# Side-chain replacements in a minibinder against structural protein P5

The target was structural protein P5 from Prevotella sp. tf2-5.

Target sequence: MSTKKQARGLRNNNPLNIIKSKSQIWLGETNLGGETHFCQFSSMQYGFRAALKLLRTYYTKYGCITIRQIICRWAPETENQVEAYIKTVCRITQMGADVPLPPMKTETKIVWCELVLAMASVECGLSADDRDTLRYSVAKGWNMLF

Starting binder sequence: MKKTKAEKLEDRFISHFLFNLFVDDDPDDPKVISKKAQISKALKKEFKKFKKENGRNLTVFEMLKVALQVLKEQFPEENKKLE

This is the structural model for those sequences.
């Protein structure tokens, strides 16, 4: 039986492929896997917590309040690559690219958790079944941050 | 009867909403299962009412608004999870 190679973000418990910072260590960040460029976390819920914390910073500090604005900042690739990313996230979440997202709070947790799962799907090639498997980790990551 | 695309999206929203609301509860607890079923039934009823009154399907944000109102009005104990 052949072993399917796991996406880097899944191997690193870093589903949004957050890049290492020389000045800051994330809660739950480790370096046991020898990763030199991307963060590695001890479990998936810490990786999702970090992603959600970054989205909170985008929302509260940088004026990124729509899916388009978030993705343009998260993945500053070519216009075609960014547009494909946006299209996939909007299809998965069934939310419009240019509709203001609600503030991040307990009542709106479902919006943000599903958004970050959709972004992880682009980053890691997740199927719907993969999202179902990871949904618990996203919810726990949220609870660690809020 | 065959479900429409809109009804499938509503069911998905309800599933994810209830997943998040009860994430810290035992999913096999009969009381949790029963409460999820009660809330699901109430949400489906209100989504049907919305569509009839407005002549269109709900957006995700409208489903959330309706779901939050249902919790506030009909499920005050579970609404405390949002506080």

All structures and binding effects described here were predicted by computation, and none is an experimental finding.

## Asn20Gln

Asn20, in helix 1 of the binder, only grazed the target's Lys109, Ile110, Cys113 and Ala139. As a result of Asn20Gln, much predicted affinity was lost, and the starting design remained the parent sequence. The variant had no reliable placement on the target. Glutamine carries the same amide one carbon farther out, so extra reach alone apparently did not suit this largely nonpolar spot.

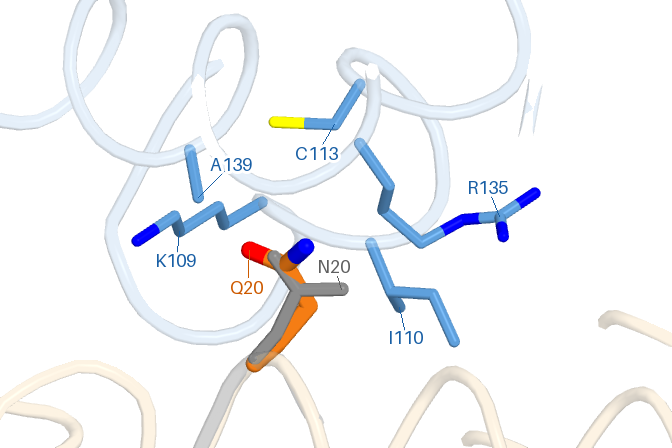
Asn20Gln overlaid on the parent pose near target Lys109, Ile110, Cys113 and Ala139, with the old side chain gray, the new one orange and target residues blue. Only one of the repeated predictions is pictured each time, with dashes for its possible hydrogen bonds; the text counts only contacts that most of the models share.

## Phe13Lys + Asn20Gly

This variant paired glycine at the lightly engaged position 20 with lysine in place of Phe13, a helix 1 residue resting on target Ile110. Carrying both replacements, the binder was predicted to be far weaker than the parent sequence, which was kept. No dependable complex emerged. Putting a charge against isoleucine and loosening the helix with glycine were both plausible causes.

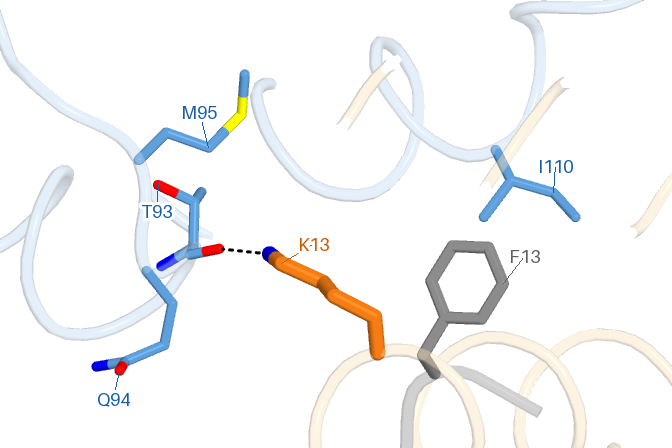
Phe13Lys with target Thr93, Gln94, Met95 and Ile110.

## Phe19Gln + Leu82Trp

Binder Phe19, in helix 1, lay against target Arg135 and Tyr136, while Leu82, in helix 4, met target Thr106 and Glu107. The computed verdict on Phe19Gln + Leu82Trp was strongly detrimental, and the pair was dropped. The binding geometry became uncertain, perhaps through loss of the aromatic face at position 19, crowding by tryptophan at 82, or both.

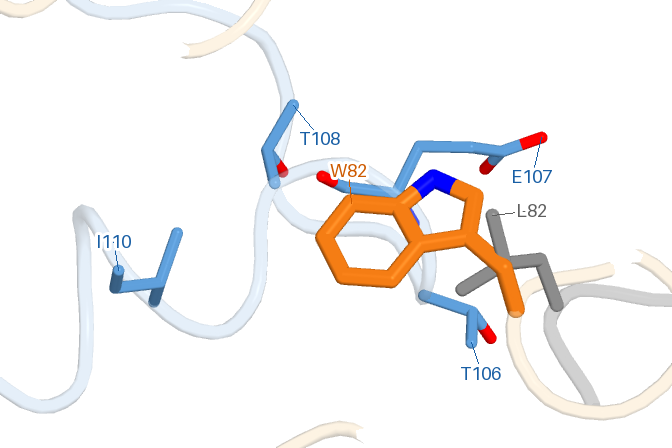
Leu82Trp overlaid on the parent pose beside target Thr106, Glu107, Thr108 and Ile110.

## Phe13Val + His16Trp

In helix 1, the binder's Phe13 and His16 both touched target Ile110; the histidine also contacted target Glu114 and Arg135, hydrogen-bonding to the latter. With Phe13Val + His16Trp, modelled affinity fell steeply, and the parent sequence stood. The variant could not be positioned with confidence. Valine may have been too short and tryptophan too bulky, but their effects could not be separated.

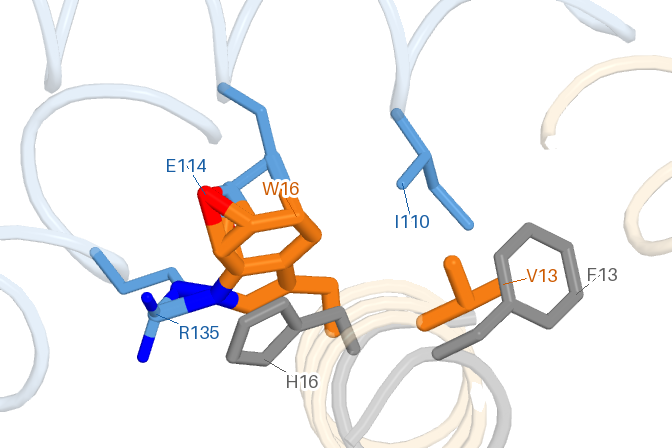
His16Trp and Phe13Val with target Ile110, Glu114 and Arg135.

## Val32Asp + Ile33Asn

Val32 and Ile33, in the binder's helix 2, had no lasting contact with the target. Carrying Val32Asp + Ile33Asn, the binder was expected to bind about as well as the parent sequence, which was retained. The new polar side chains did not engage the target either, which probably explained the tolerance of so marked a chemical change.

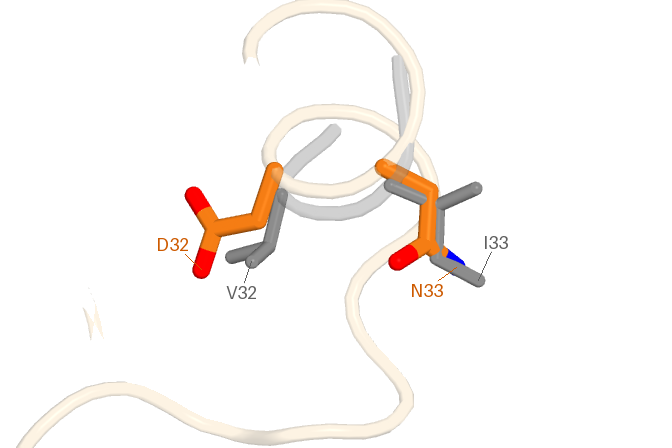
Val32Asp and Ile33Asn, with no target residue near enough to be drawn.

## Val23Trp + Leu64Thr

Val23, in a binder loop, leaned on target Tyr136 and Ala139, and Leu64, in helix 3, on target Thr108. Val23Trp + Leu64Thr was judged highly detrimental to predicted binding and was discarded. No convincing bound arrangement was found. The indole may not have fitted where valine had, and threonine offers less nonpolar surface and less helix stability than leucine.

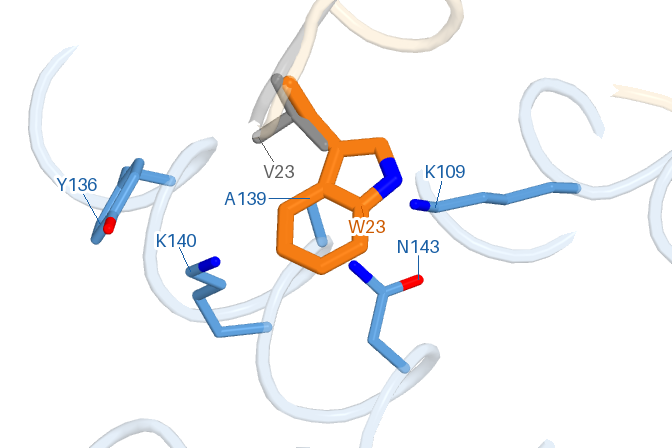
Val23Trp overlaid on the parent pose near target Tyr136, Ala139, Lys140 and Asn143.

## Asn20Asp

This replacement kept the shape of binder Asn20, which skimmed target Lys109, Ile110, Cys113 and Ala139, but added a negative charge. As a result, computed affinity dropped sharply, and the parent sequence was unchanged. The model gave no trustworthy contacts. The cost of partly burying a carboxylate, possibly near target Glu114, may have outweighed any attraction to the lysine.

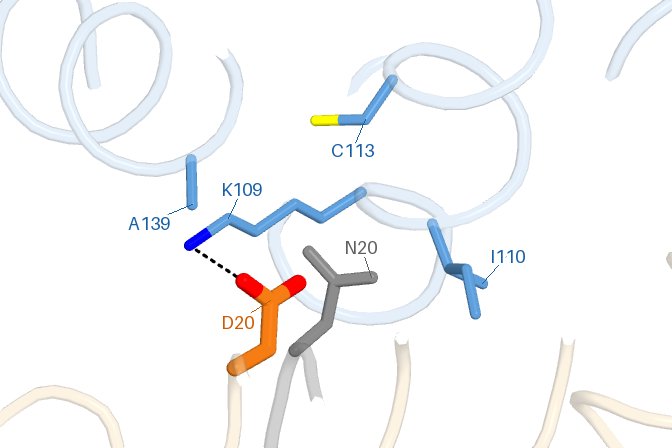
Asn20Asp with target Lys109, Ile110, Cys113 and Ala139.

## Arg12Glu + Leu64Asn

Binder Arg12, in helix 1, formed a hydrogen bond to the backbone of target Ile92, while binder Leu64 touched target Thr108. Carrying Arg12Glu + Leu64Asn, the design was predicted to bind much more weakly and was set aside. Its orientation on the target was unresolved. Glutamate cannot replace arginine as a hydrogen-bond donor, and asparagine is a poor substitute for a nonpolar contact; either could have been responsible.

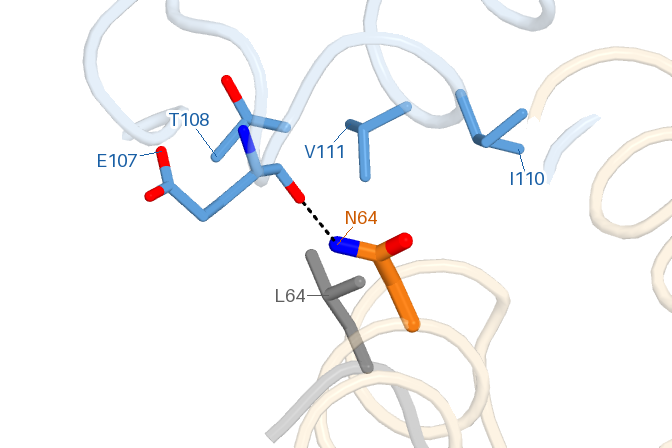
Leu64Asn with target Glu107, Thr108, Ile110 and Val111.

## His16Asp

Aspartate replaced the binder histidine that sat among target Ile110, Glu114 and Arg135. The modelled verdict was severely detrimental, so histidine stayed. No well-defined complex remained. Although aspartate might pair with the arginine, it probably lost the ring's packing and brought a like charge close to the glutamate.

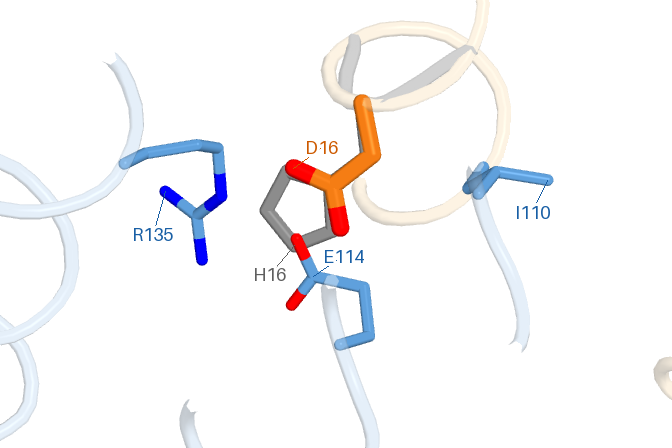
His16Asp overlaid on the parent pose among target Ile110, Glu114 and Arg135.

## Leu9Ile

Leu9, in the binder's helix 1, rested against target Gln94. As a result of Leu9Ile, predicted affinity was gained, and this variant became the parent sequence. Ile9 kept the same partner. Elsewhere, binder His16 acquired a hydrogen bond to target Glu114, while binder Arg12 lost its bond to the target backbone and Val23 lost contact with target Ala139. The differently branched side chain may have shifted helix 1 slightly in the histidine's favor; the contact at position 9 did not itself explain the gain.

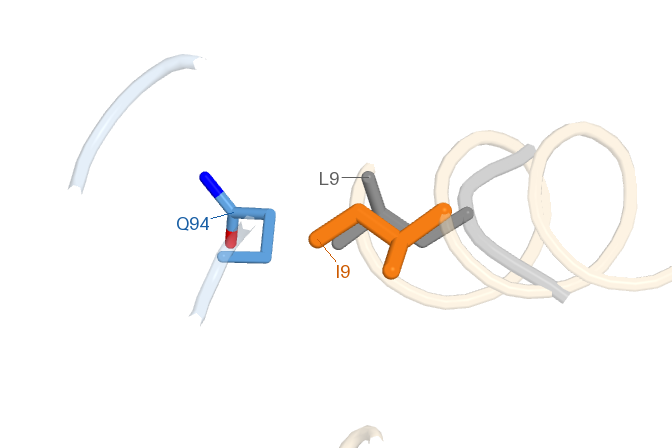
Leu9Ile with target Gln94.

## Ile9Leu + Val23Ser

Binder Ile9 and Val23 now touched target Gln94 and Tyr136, respectively. Carrying Ile9Leu + Val23Ser, the binder was computed to be far weaker than the parent sequence, and neither replacement was adopted. It had no credible binding mode. Because Leu9 had supported a defined interface in the starting design, serine was the likely cause, suggesting that position 23 needed nonpolar contact with the tyrosine.

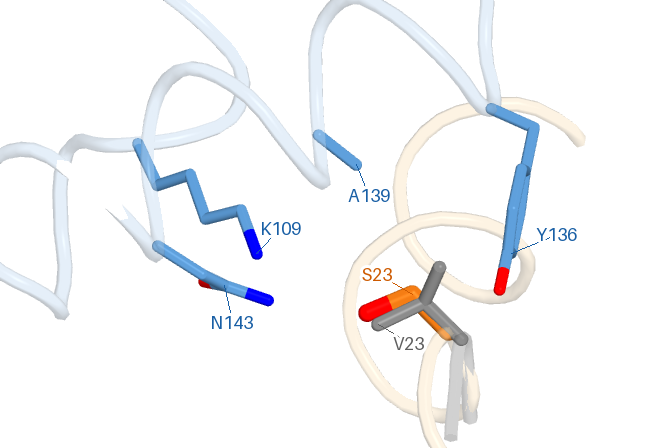
Val23Ser with target Lys109, Tyr136, Ala139 and Asn143.

## Phe19Ile

Isoleucine replaced the binder's Phe19, whose ring lay on target Arg135 and Tyr136. The prediction was strongly unfavorable, and phenylalanine was retained. Ile19 still reached both partners, and contacts even appeared from binder Asn20 to target Lys109 and from binder Val23 to target Ala139 and Lys140. The contacts therefore did not account for the loss. A flat ring may simply fit arginine and tyrosine better than a branched aliphatic group does.

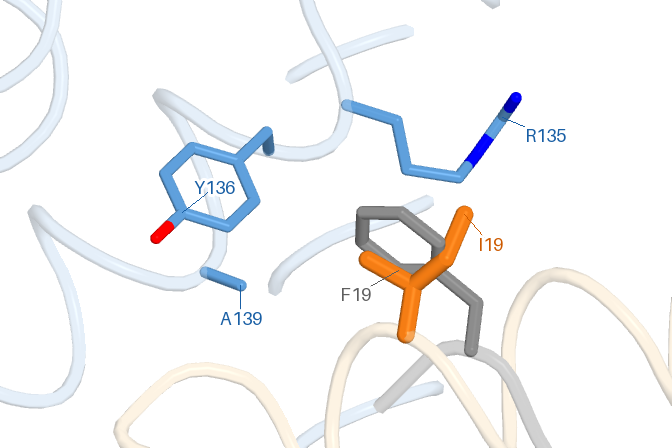
Phe19Ile with target Arg135, Tyr136 and Ala139.

## His16Tyr

In the parent sequence, His16 touched target Ile110 and hydrogen-bonded to target Glu114 and Arg135. With His16Tyr, a large share of the expected affinity was lost, and the variant went no further. It could not be reliably seated on the target. Together with the aspartate and tryptophan variants, this suggested a need for a compact ring able both to donate and to accept hydrogen bonds.

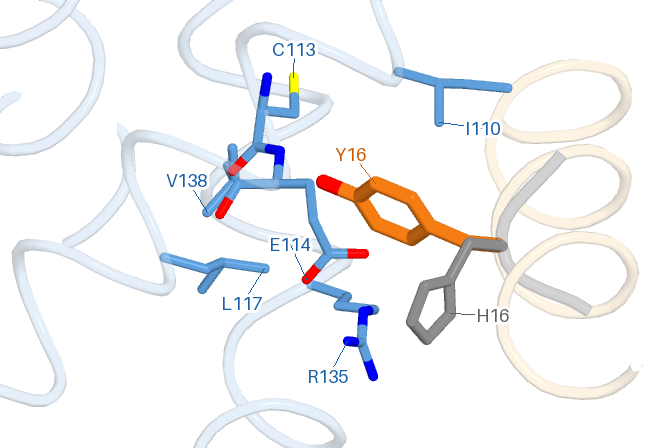
His16Tyr with target Ile110, Cys113, Glu114, Leu117 and Arg135.

## Glu10Asp + Asn20Tyr

Both positions lay in the binder's helix 1, where Glu10 made no persistent target contact and Asn20 only brushed the surface. Carrying Glu10Asp + Asn20Tyr, the binder was predicted to be far stronger, and it became the parent sequence.

Tyr20 nestled against target Lys109, Ile110, Cys113, Glu114, Arg135 and Ala139 and formed a hydrogen bond to Glu114. Binder Phe61 also gained contact with target Leu101. The tyrosine seemed to fill a hollow with a broad ring and a polar tip, a combination that glutamine, aspartate and glycine lack. It was the likelier source of the gain, although neither replacement was tested alone.

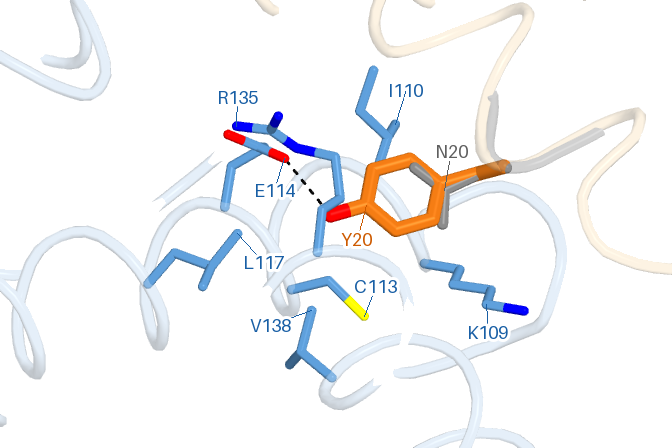
Asn20Tyr with target Lys109, Ile110, Cys113, Glu114, Leu117 and Arg135.

## Val60Tyr

Val60, in the binder's helix 3, contacted target Gln94 and Met95. The computed verdict on Val60Tyr was inconsequential, and valine stayed. Tyr60 kept only Met95 as a partner; binder Phe61 lost target Leu101, and binder Leu64 lost target Thr108 and Ile110. The larger ring may have compensated against the methionine, but the contacts left the unchanged outcome unexplained.

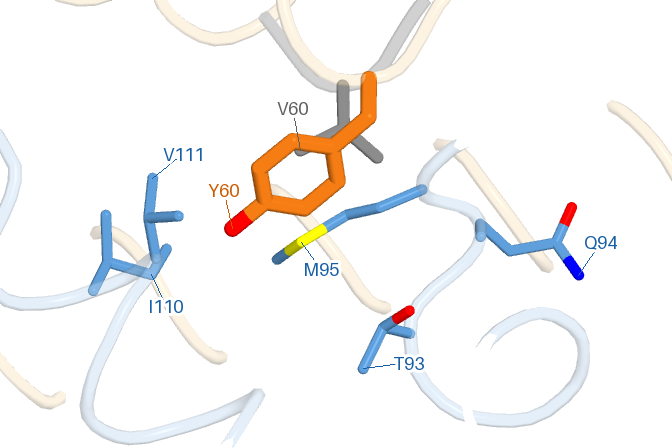
Val60Tyr with target Thr93, Gln94, Met95, Ile110 and Val111.

## Leu68Met

Binder Leu68, farther along helix 3, lay against target Glu107. As a result of Leu68Met, predicted affinity was neither appreciably gained nor lost, and the parent sequence was kept. Methionine preserved that contact, although binder Phe61 parted from target Leu101 and binder Leu82 from target Thr106. A nonpolar chain of similar size apparently served about equally well.

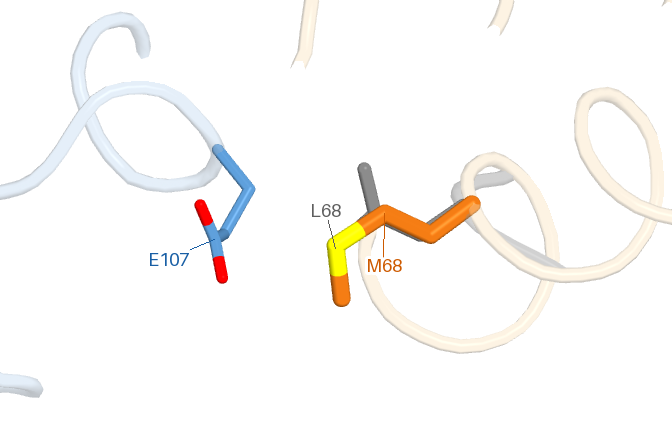
Leu68Met with target Glu107.

## The final design and the target's preferences

The best design combined Leu9Ile + Glu10Asp + Asn20Tyr. It was predicted to bind far better than the starting design, with a confidently modelled interface.

Final binder sequence: MKKTKAEKIDDRFISHFLFYLFVDDDPDDPKVISKKAQISKALKKEFKKFKKENGRNLTVFEMLKVALQVLKEQFPEENKKLE

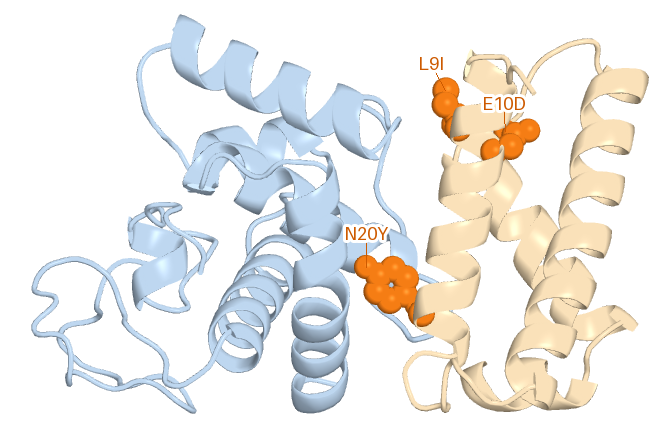
The whole final complex, with the target pale blue, the binder pale orange and the side chains that differ from the start as orange spheres.

The predictions favored an interface centered on the binder's helix 1, facing target Ile110, Glu114, Arg135 and Tyr136. They favored histidine at position 16, bridging the glutamate and arginine, and tyrosine at 20, adding broad packing and another hydrogen bond to the glutamate. Phenylalanine was preferred to isoleucine at 19, isoleucine to leucine at 9, and small, nonpolar valine to serine at loop position 23.

Binder Phe13, Leu64 and Leu82 supplied further nonpolar contacts but, like Arg12, were changed only in pairs, so their individual importance remained uncertain. Binder Phe61, never replaced, covered target Met95, Val99, Leu101, Pro102 and Val111. Binder positions 60 and 68 tolerated tyrosine and methionine, respectively, and 32 and 33 accepted polar residues, all without predicted benefit.

The predictions argued against aspartate or a larger ring at binder position 16, aspartate or glutamine at 20, and removal of the ring at 19. Every variant that put a charged or small polar residue in place of a nonpolar interface residue was also predicted to bind far worse.